# Side-chain changes in a minibinder against NAD(P)H-dependent oxidoreductase subunit E

Target, bacterial NAD(P)H-dependent oxidoreductase subunit E: MINENTRKTIERFIRKFPCRDSALVPSLSLIQRENGYVSEADMEELAKILRLSEARIFSVASFYTILSLKPIGKYHIQVCSNVVCSLLDGYPLVDYIAKILGIREGETTPDGMFSLASVECLGSCGYAPALQINMEHYENLTYERIEEIVEMLRSGEVWK

Starting binder, 92 residues: SSEEADRMAFELVQYLAMFAIAFQDDEDIMELINQDFRYIILVVSSENLEHLASQFREAASQSSGESKRIYLSFEEDVEDVLELRRRRRRHH

The two are predicted to dock like this:
Amino acid sequence: MINENTRKTIERFIRKFPCRDSALVPSLSLIQRENGYVSEADMEELAKILRLSEARIFSVASFYTILSLKPIGKYHIQVCSNVVCSLLDGYPLVDYIAKILGIREGETTPDGMFSLASVECLGSCGYAPALQINMEHYENLTYERIEEIVEMLRSGEVWK
Amino acid sequence: SSEEADRMAFELVQYLAMFAIAFQDDEDIMELINQDFRYIILVVSSENLEHLASQFREAASQSSGESKRIYLSFEEDVEDVLELRRRRRRHH
Repeated sequence: MINENTRKTIERFIRKFPCRDSALVPSLSLIQRENGYVSEADMEELAKILRLSEARIFSVASFYTILSLKPIGKYHIQVCSNVVCSLLDGYPLVDYIAKILGIREGETTPDGMFSLASVECLGSCGYAPALQINMEHYENLTYERIEEIVEMLRSGEVWK
Repeated sequence: SSEEADRMAFELVQYLAMFAIAFQDDEDIMELINQDFRYIILVVSSENLEHLASQFREAASQSSGESKRIYLSFEEDVEDVLELRRRRRRHH
């Protein structure tokens, strides 16, 4: 469900624009930031607020692969699927991370701490290998660095 | 389809740019818009990215203050994607 503060912000968006489509992506992104993902109930409610069809909302939400349409872990790890970014020492990066987390791509760890997904380019191909955790980019990764990041997050230490 | 995705991305980027100008004074909303802009332009075809860069350059030339800075920032983001794609092609 869309909370009151988020709803008020979305209503502020549409007061400034006669074209409600312009608020669609910012509204979906705001919902994801507040709720961790965008549910079908959220999309139905947003369609009413924006006076757009549910089909339009779903089409955009499905197109925009950075949005999650199902619950995700506390730390959502996104790995670039581009050929340049996708390998570390000839091994698929996403497969390595899946192995150290004990899950498959598209899954969440049983403790709810991590989820893993592939996304199209993160814009960091010149600094491969790269991944994103909760909207923060990590570039020029090594196996050792990846293990350090995961272990620090598991322990609950503040990551910067 | 690929053409359909390009048209949608192109449309959404133009909406985001309009939205950024309207909410330029709200730092929190601008952060959200900039994140969305950077991801969505990755889906836009190189042909349409070149059109966007030209549009943002023109808009910047007709703007001042923060609006001008925003348009130039969007142009730069678009040009970065185009340069990245050129580098990938040269190494294939």

The site is a largely helical surface of the target, with nonpolar patches around F13, F17 and P26 and around V25, V60, F63 and Y64. Charged target residues, including R12, D21, R33 and R56, lie among and beside them. The binder covers this surface mainly with helices 1 and 2.

All structures and outcomes here are computed predictions, and none comes from an assay. Each step mutates the baseline, the best design up to that point.

## Step 1: L32M

Binder L32, in helix 2, rests against target P26, S29, L30 and R33. Against the baseline, L32M likely loses on binding and is dropped. Methionine keeps the same neighbours, but the salt bridge from binder D28 to target R33 disappears. A flexible, unbranched chain may fit here less snugly than leucine.

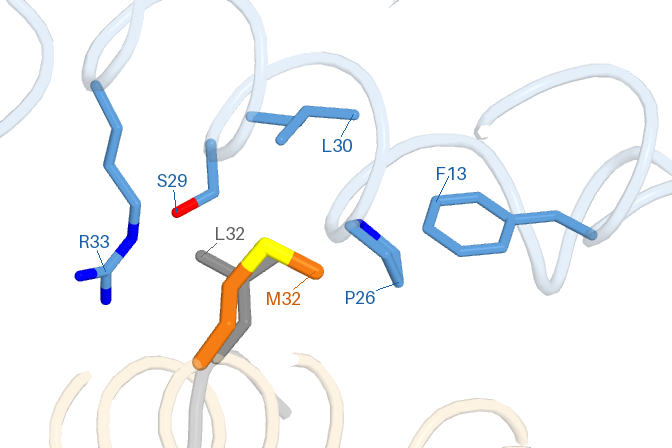
L32M beside target P26, S29, L30 and R33, with the old side chain gray, the new one orange and target residues blue, as in all close-ups. Dashes in these pictures mark polar contacts in a single prediction; the text counts only contacts that most of the models share.

## Step 2: Y15H, F19L and Y39N

In binder helix 1, Y15 touches target C19, D21 and S22, and F19 touches target F13, F17, S22, A23 and P26. Binder Y39, in helix 2, meets target Y64, I66 and M135. The triple mutant is predicted to engage the target more tightly and becomes the baseline.

H15 now hydrogen-bonds to target S22 and N39 to target Y64, while L19 lies against target F13 and P26. Binder I40 also reaches target F63. Smaller side chains may let the helices settle closer, but no one mutation can be credited.

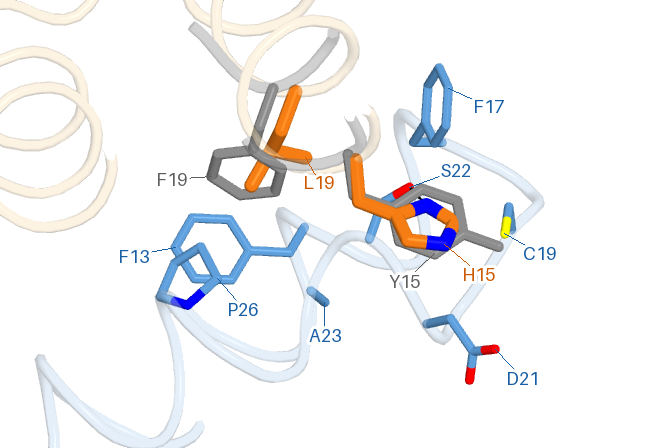
F19L and Y15H with target F13, F17, D21, S22 and P26.

## Step 3: E27P

Binder E27, at the start of helix 2, has no lasting contact with the target. In a word, the prediction for E27P is neutral, and E27 stays. Proline makes no lasting contact either, and is probably tolerated because a helix's first turn does not need its missing backbone NH.

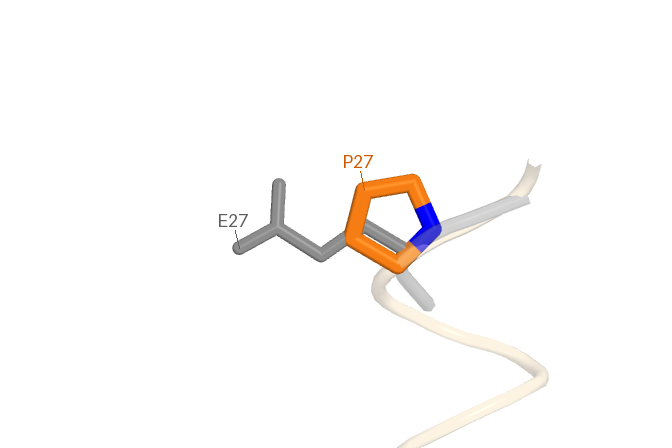
E27P, with no target residue near enough to draw.

## Step 4: D36N

Binder D36, in helix 2, lies against target V25 and Y64 and hydrogen-bonds to target S29 and Y64. Computed binding is weaker for D36N, which is discarded. Asparagine keeps these contacts, but binder N39 loses its bond to target Y64 and binder I40 leaves target F63. Exchanging an acceptor oxygen for a donor NH2 may shift this stretch of helix.

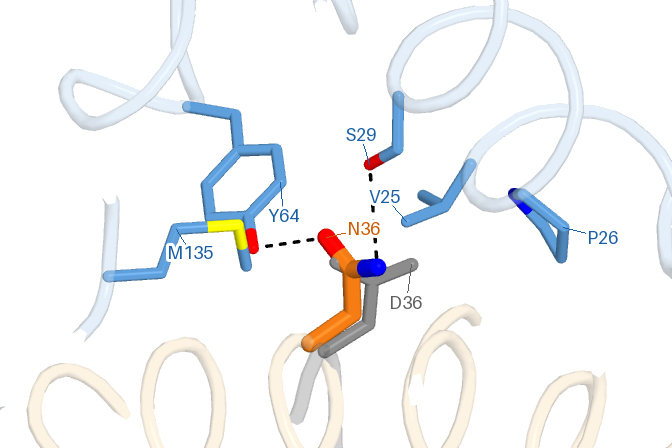
D36N with target V25, P26, S29 and Y64.

## Step 5: L42V

Binder L42, in helix 2, touches target C121. L42V is expected to leave the binder about equally potent, so the baseline stands. Valine only grazes target C121 and G123, suggesting that this peripheral contact contributes little.

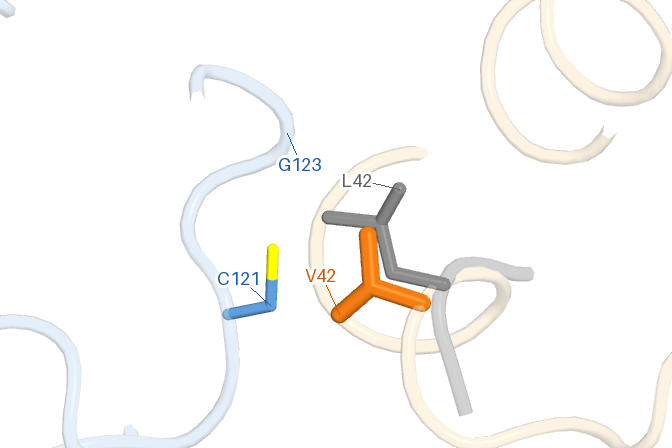
L42V with target C121 and G123.

## Step 6: L32A

In the current baseline, binder L32 covers target P26, S29 and L30. L32A likely loses heavily on binding and is dropped. The variant has no reliably modelled placement on the target. A methyl group probably leaves unfilled the space that leucine occupies.

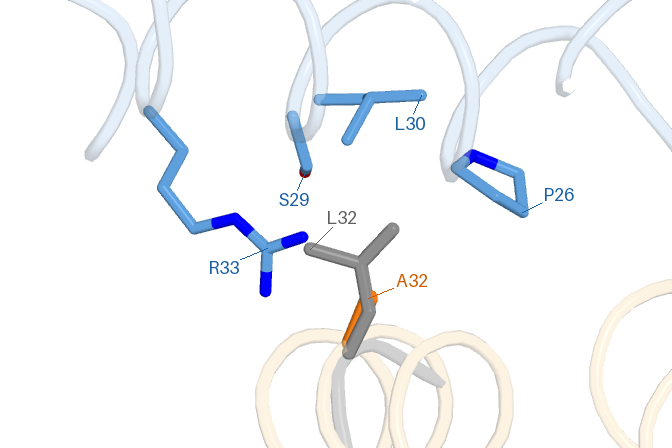
L32A laid onto the earlier design's pose, with target P26, S29, L30 and R33.

## Step 7: L19F, D36E and N39D

Binder L19 touches target F13 and P26, D36 hydrogen-bonds to target S29 and Y64, and N39 bonds to target Y64. The binder bearing all three mutations is predicted to engage the target far less tightly, and none is kept.

Its position on the target is uncertain. The starting design accommodates F19, so the longer acid at 36 and the new charge at 39 are plausible causes, although the effects cannot be separated.

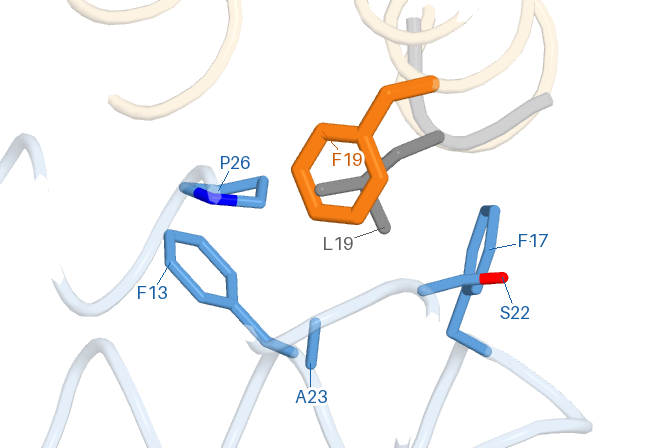
L19F with target F13, F17, S22, A23 and P26.

## Step 8: A9L

Binder A9, in helix 1, sits against target F63. The predicted verdict on A9L is much worse, and alanine stays. No dependable binding geometry emerges. The helix probably passes too close to the target's ring to admit a larger side chain, even a nonpolar one.

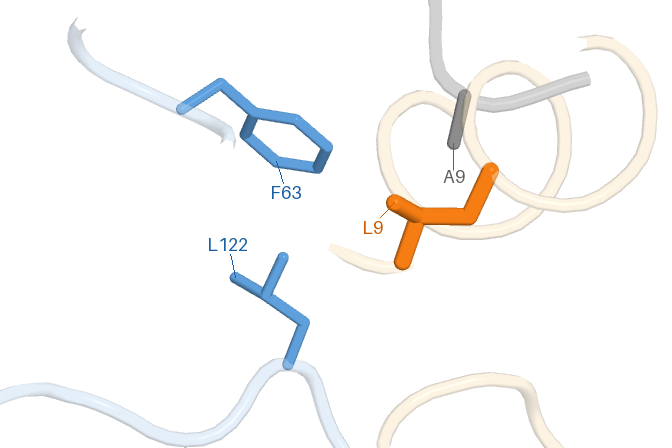
A9L with target F63 and L122.

## Step 9: Q35E

Binder Q35, in helix 2, only brushes target Y64 and M135. Computed binding is tighter for Q35E, which joins the baseline. E35 forms a salt bridge with target R33, while binder D28 gives up its own, and binder L32 regains contact with that arginine. Position 35 may be the better place from which to pair with R33.

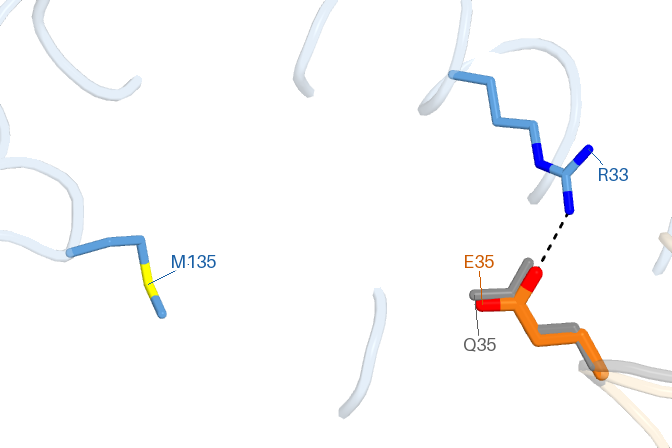
Q35E with target R33 and M135.

## Step 10: N39L

Binder N39 hydrogen-bonds to target Y64 and touches both Y64 and I66. N39L is expected to make the binder far less potent and is set aside. The complex cannot be modelled with confidence. Leucine's side chain cannot keep the hydrogen bond, but the earlier Y39 docks without it, so leucine's branched shape may also fit poorly.

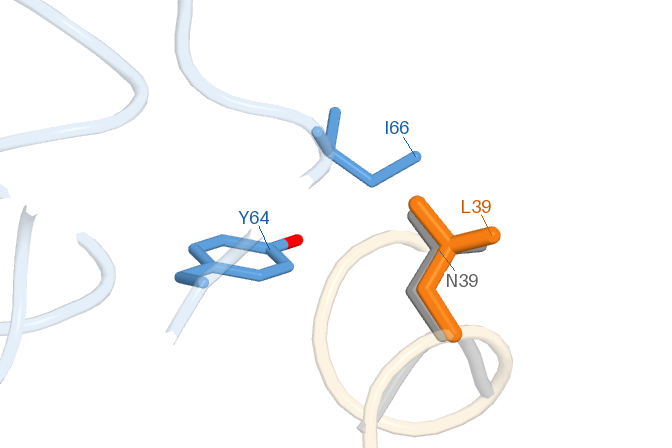
N39L laid onto the earlier design's pose, with target Y64 and I66.

## Step 11: E35K

Binder E35 pairs with target R33. Against the baseline, E35K likely loses by a wide margin and is dropped. Lysine finds no lasting target contact, and binder D28 resumes its bridge to R33. Repulsion from the arginine would explain the predicted order here: glutamate, then glutamine, then lysine.

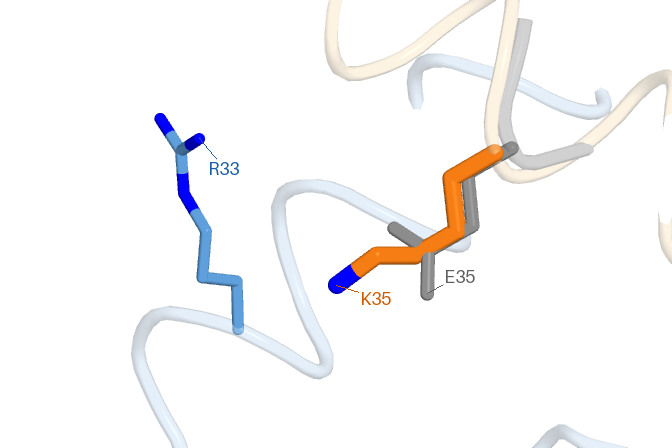
E35K with target R33.

## Step 12: I40F

Binder I40, in helix 2, nestles among target V25, F63 and Y64. The binder bearing I40F is predicted to engage the target much less tightly, so isoleucine stays. The variant has no well-defined docking position. A rigid phenyl ring is probably too large for the space beside the target's aromatic side chains.

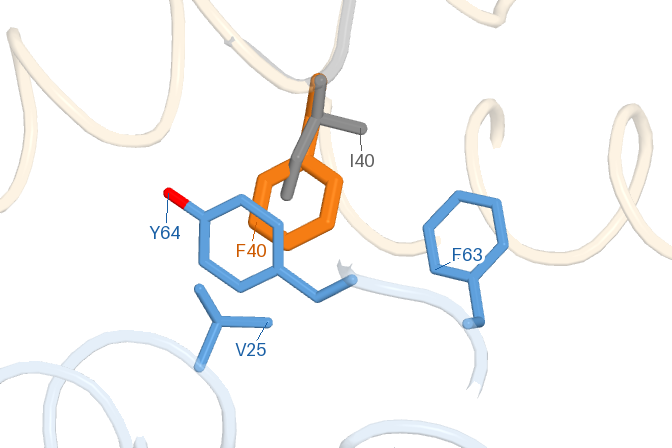
I40F laid onto the earlier design's pose, with target V25, F63 and Y64.

## Step 13: L16I

Binder L16, in helix 1, contacts target V25 and P26. In short, L16I is predicted to be much worse, and it is not kept.

Isoleucine retains only V25. Binder I40 loses target V25, binder N39 loses its bond to target Y64, and binder E35 comes to touch target M135. Moving the branch next to the backbone apparently disturbs the seating of helix 2 as well.

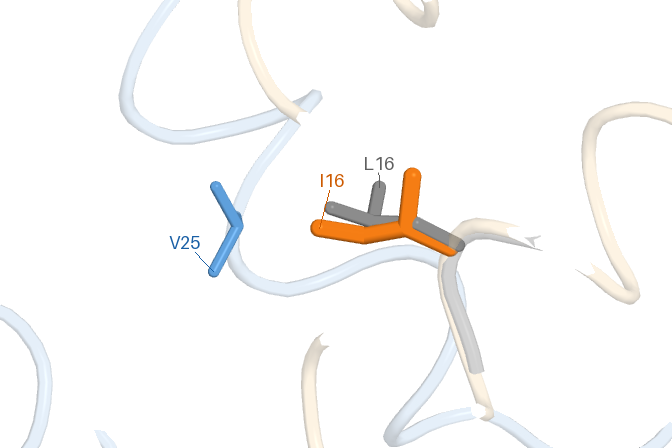
L16I with target V25, the old binder laid onto the new pose.

## Step 14: A22S

Binder A22, late in helix 1, hydrogen-bonds through its backbone to target K16. Computed binding is weaker for A22S, and alanine remains. S22 touches target F17 but lacks the bond to K16, and binder H15 loses contact with target D21. Serine's lower helix propensity may alter the backbone, and its hydroxyl is a poor match for a phenyl ring.

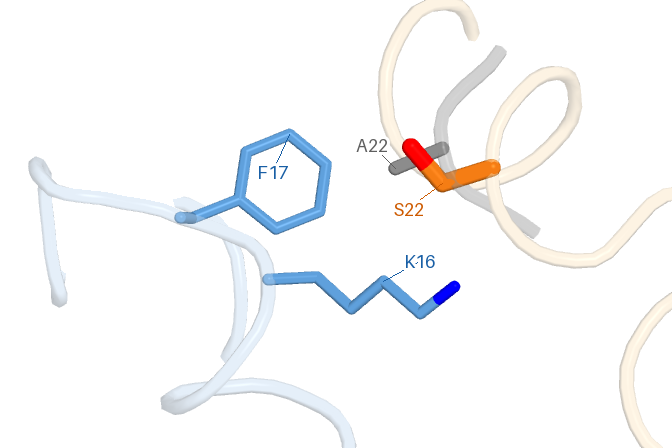
A22S with target K16 and F17.

## Step 15: L32K

Binder L32 now lies against target P26, S29, L30 and R33. L32K is expected to render the binder far less potent and is discarded. No trustworthy placement is obtained. Lysine would put a positive charge against nonpolar surface and beside R33, probably at a cost in both burial and repulsion.

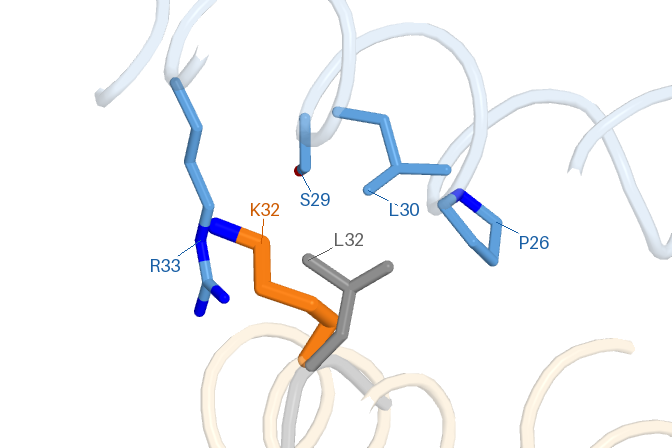
L32K laid onto the earlier design's pose, with target P26, S29, L30 and R33.

## Step 16: M8N

Binder M8, in helix 1, spans target S59, V60 and F63. M8N likely loses badly on binding, and methionine stays.

Asparagine hydrogen-bonds to target R56 but leaves that patch. Binder H15 and L19 lose their hydrogen bond and packing, respectively, with target S22, and binder N39 loses its bond to target Y64. The new polar contact seems a poor trade for nonpolar packing that steadies the interface.

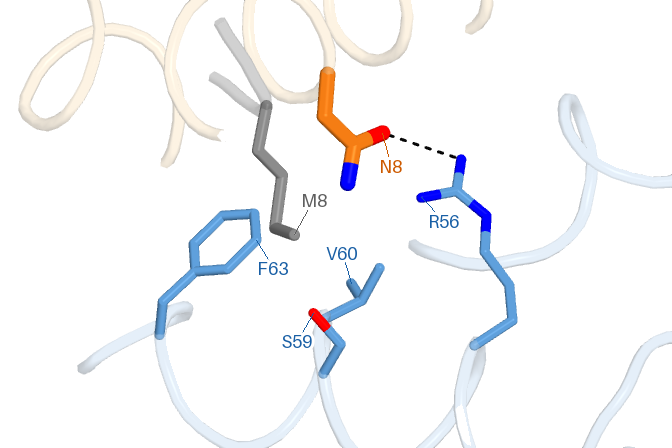
M8N with target R56, S59, V60 and F63.

## Step 17: D36K

Binder D36 still hydrogen-bonds to target S29 and Y64, next to target V25. The binder bearing D36K is predicted to engage the target far less tightly and is set aside. Where it would sit is unresolved. Lysine's side chain is long and cannot accept hydrogen bonds, so this result, with D36N, suggests a need for a compact acceptor.

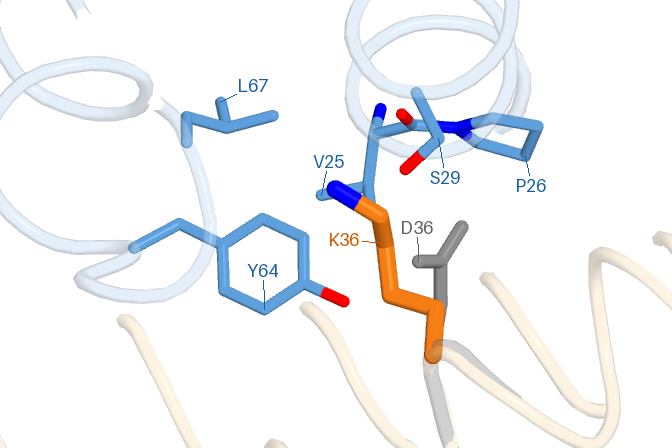
D36K laid onto the earlier design's pose, with target V25, P26, S29, Y64 and L67.

## Step 18: M18A

Binder M18, in helix 1, leans on target F17. The prediction for M18A is better binding, and it enters the baseline. Alanine still touches F17, and binder E31 gains a salt bridge to target R33. A small, helix-favoring residue may cost less to hold in place, but the local contacts do not explain the distant bridge.

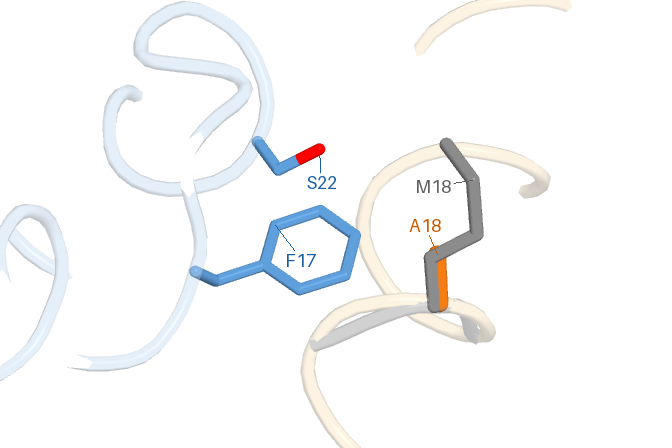
M18A with target F17 and S22.

## The resulting design

The best design overall carries Y15H, M18A, F19L, Q35E and Y39N. Its interface is modelled with confidence, and it is predicted to bind far better than the starting design.

Final binder: SSEEADRMAFELVQHLAALAIAFQDDEDIMELINEDFRNIILVVSSENLEHLASQFREAASQSSGESKRIYLSFEEDVEDVLELRRRRRRHH

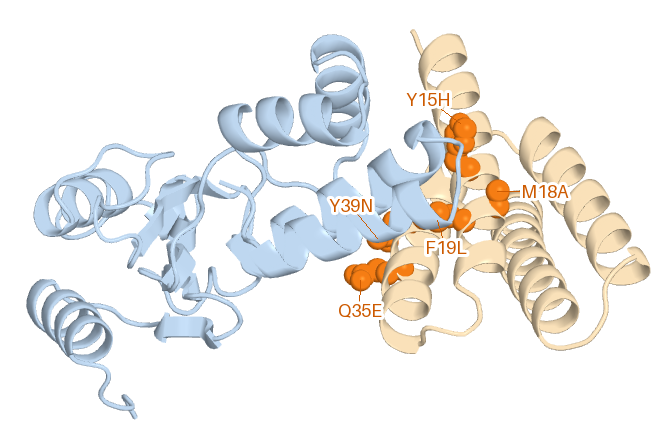
The final complex, with the target pale blue, the binder pale orange and side chains that differ from the start as orange spheres.

## What this target wants from a binder

The predictions favor closely fitted nonpolar side chains at the centre: binder M8 over target V60 and F63, L16 on target V25 and P26, L32 against target P26 and L30, and I40 among target V25, F63 and Y64. Alanine suits binder position 9, against target F63, and positions 18 and 22, near target F17 and K16. Binder L12 and F23 also cover nonpolar surface but are untested.

Among polar contacts, they favor binder D36 bonding to target S29 and Y64, N39 bonding to target Y64, and E35 facing target R33. Binder H15 and L19 are supported only as a group with N39. Binder positions 27 and 42 tolerate the mutations tried.

The predictions disfavor extra bulk at binder positions 9 and 40, short polar residues at 8 and 22, lysine at 32, 35 or 36, alanine at 32 and leucine at 39. Even the conservative L16I, L32M and D36N weaken computed binding, so shape and hydrogen-bonding pattern appear to matter as much as broad chemical class.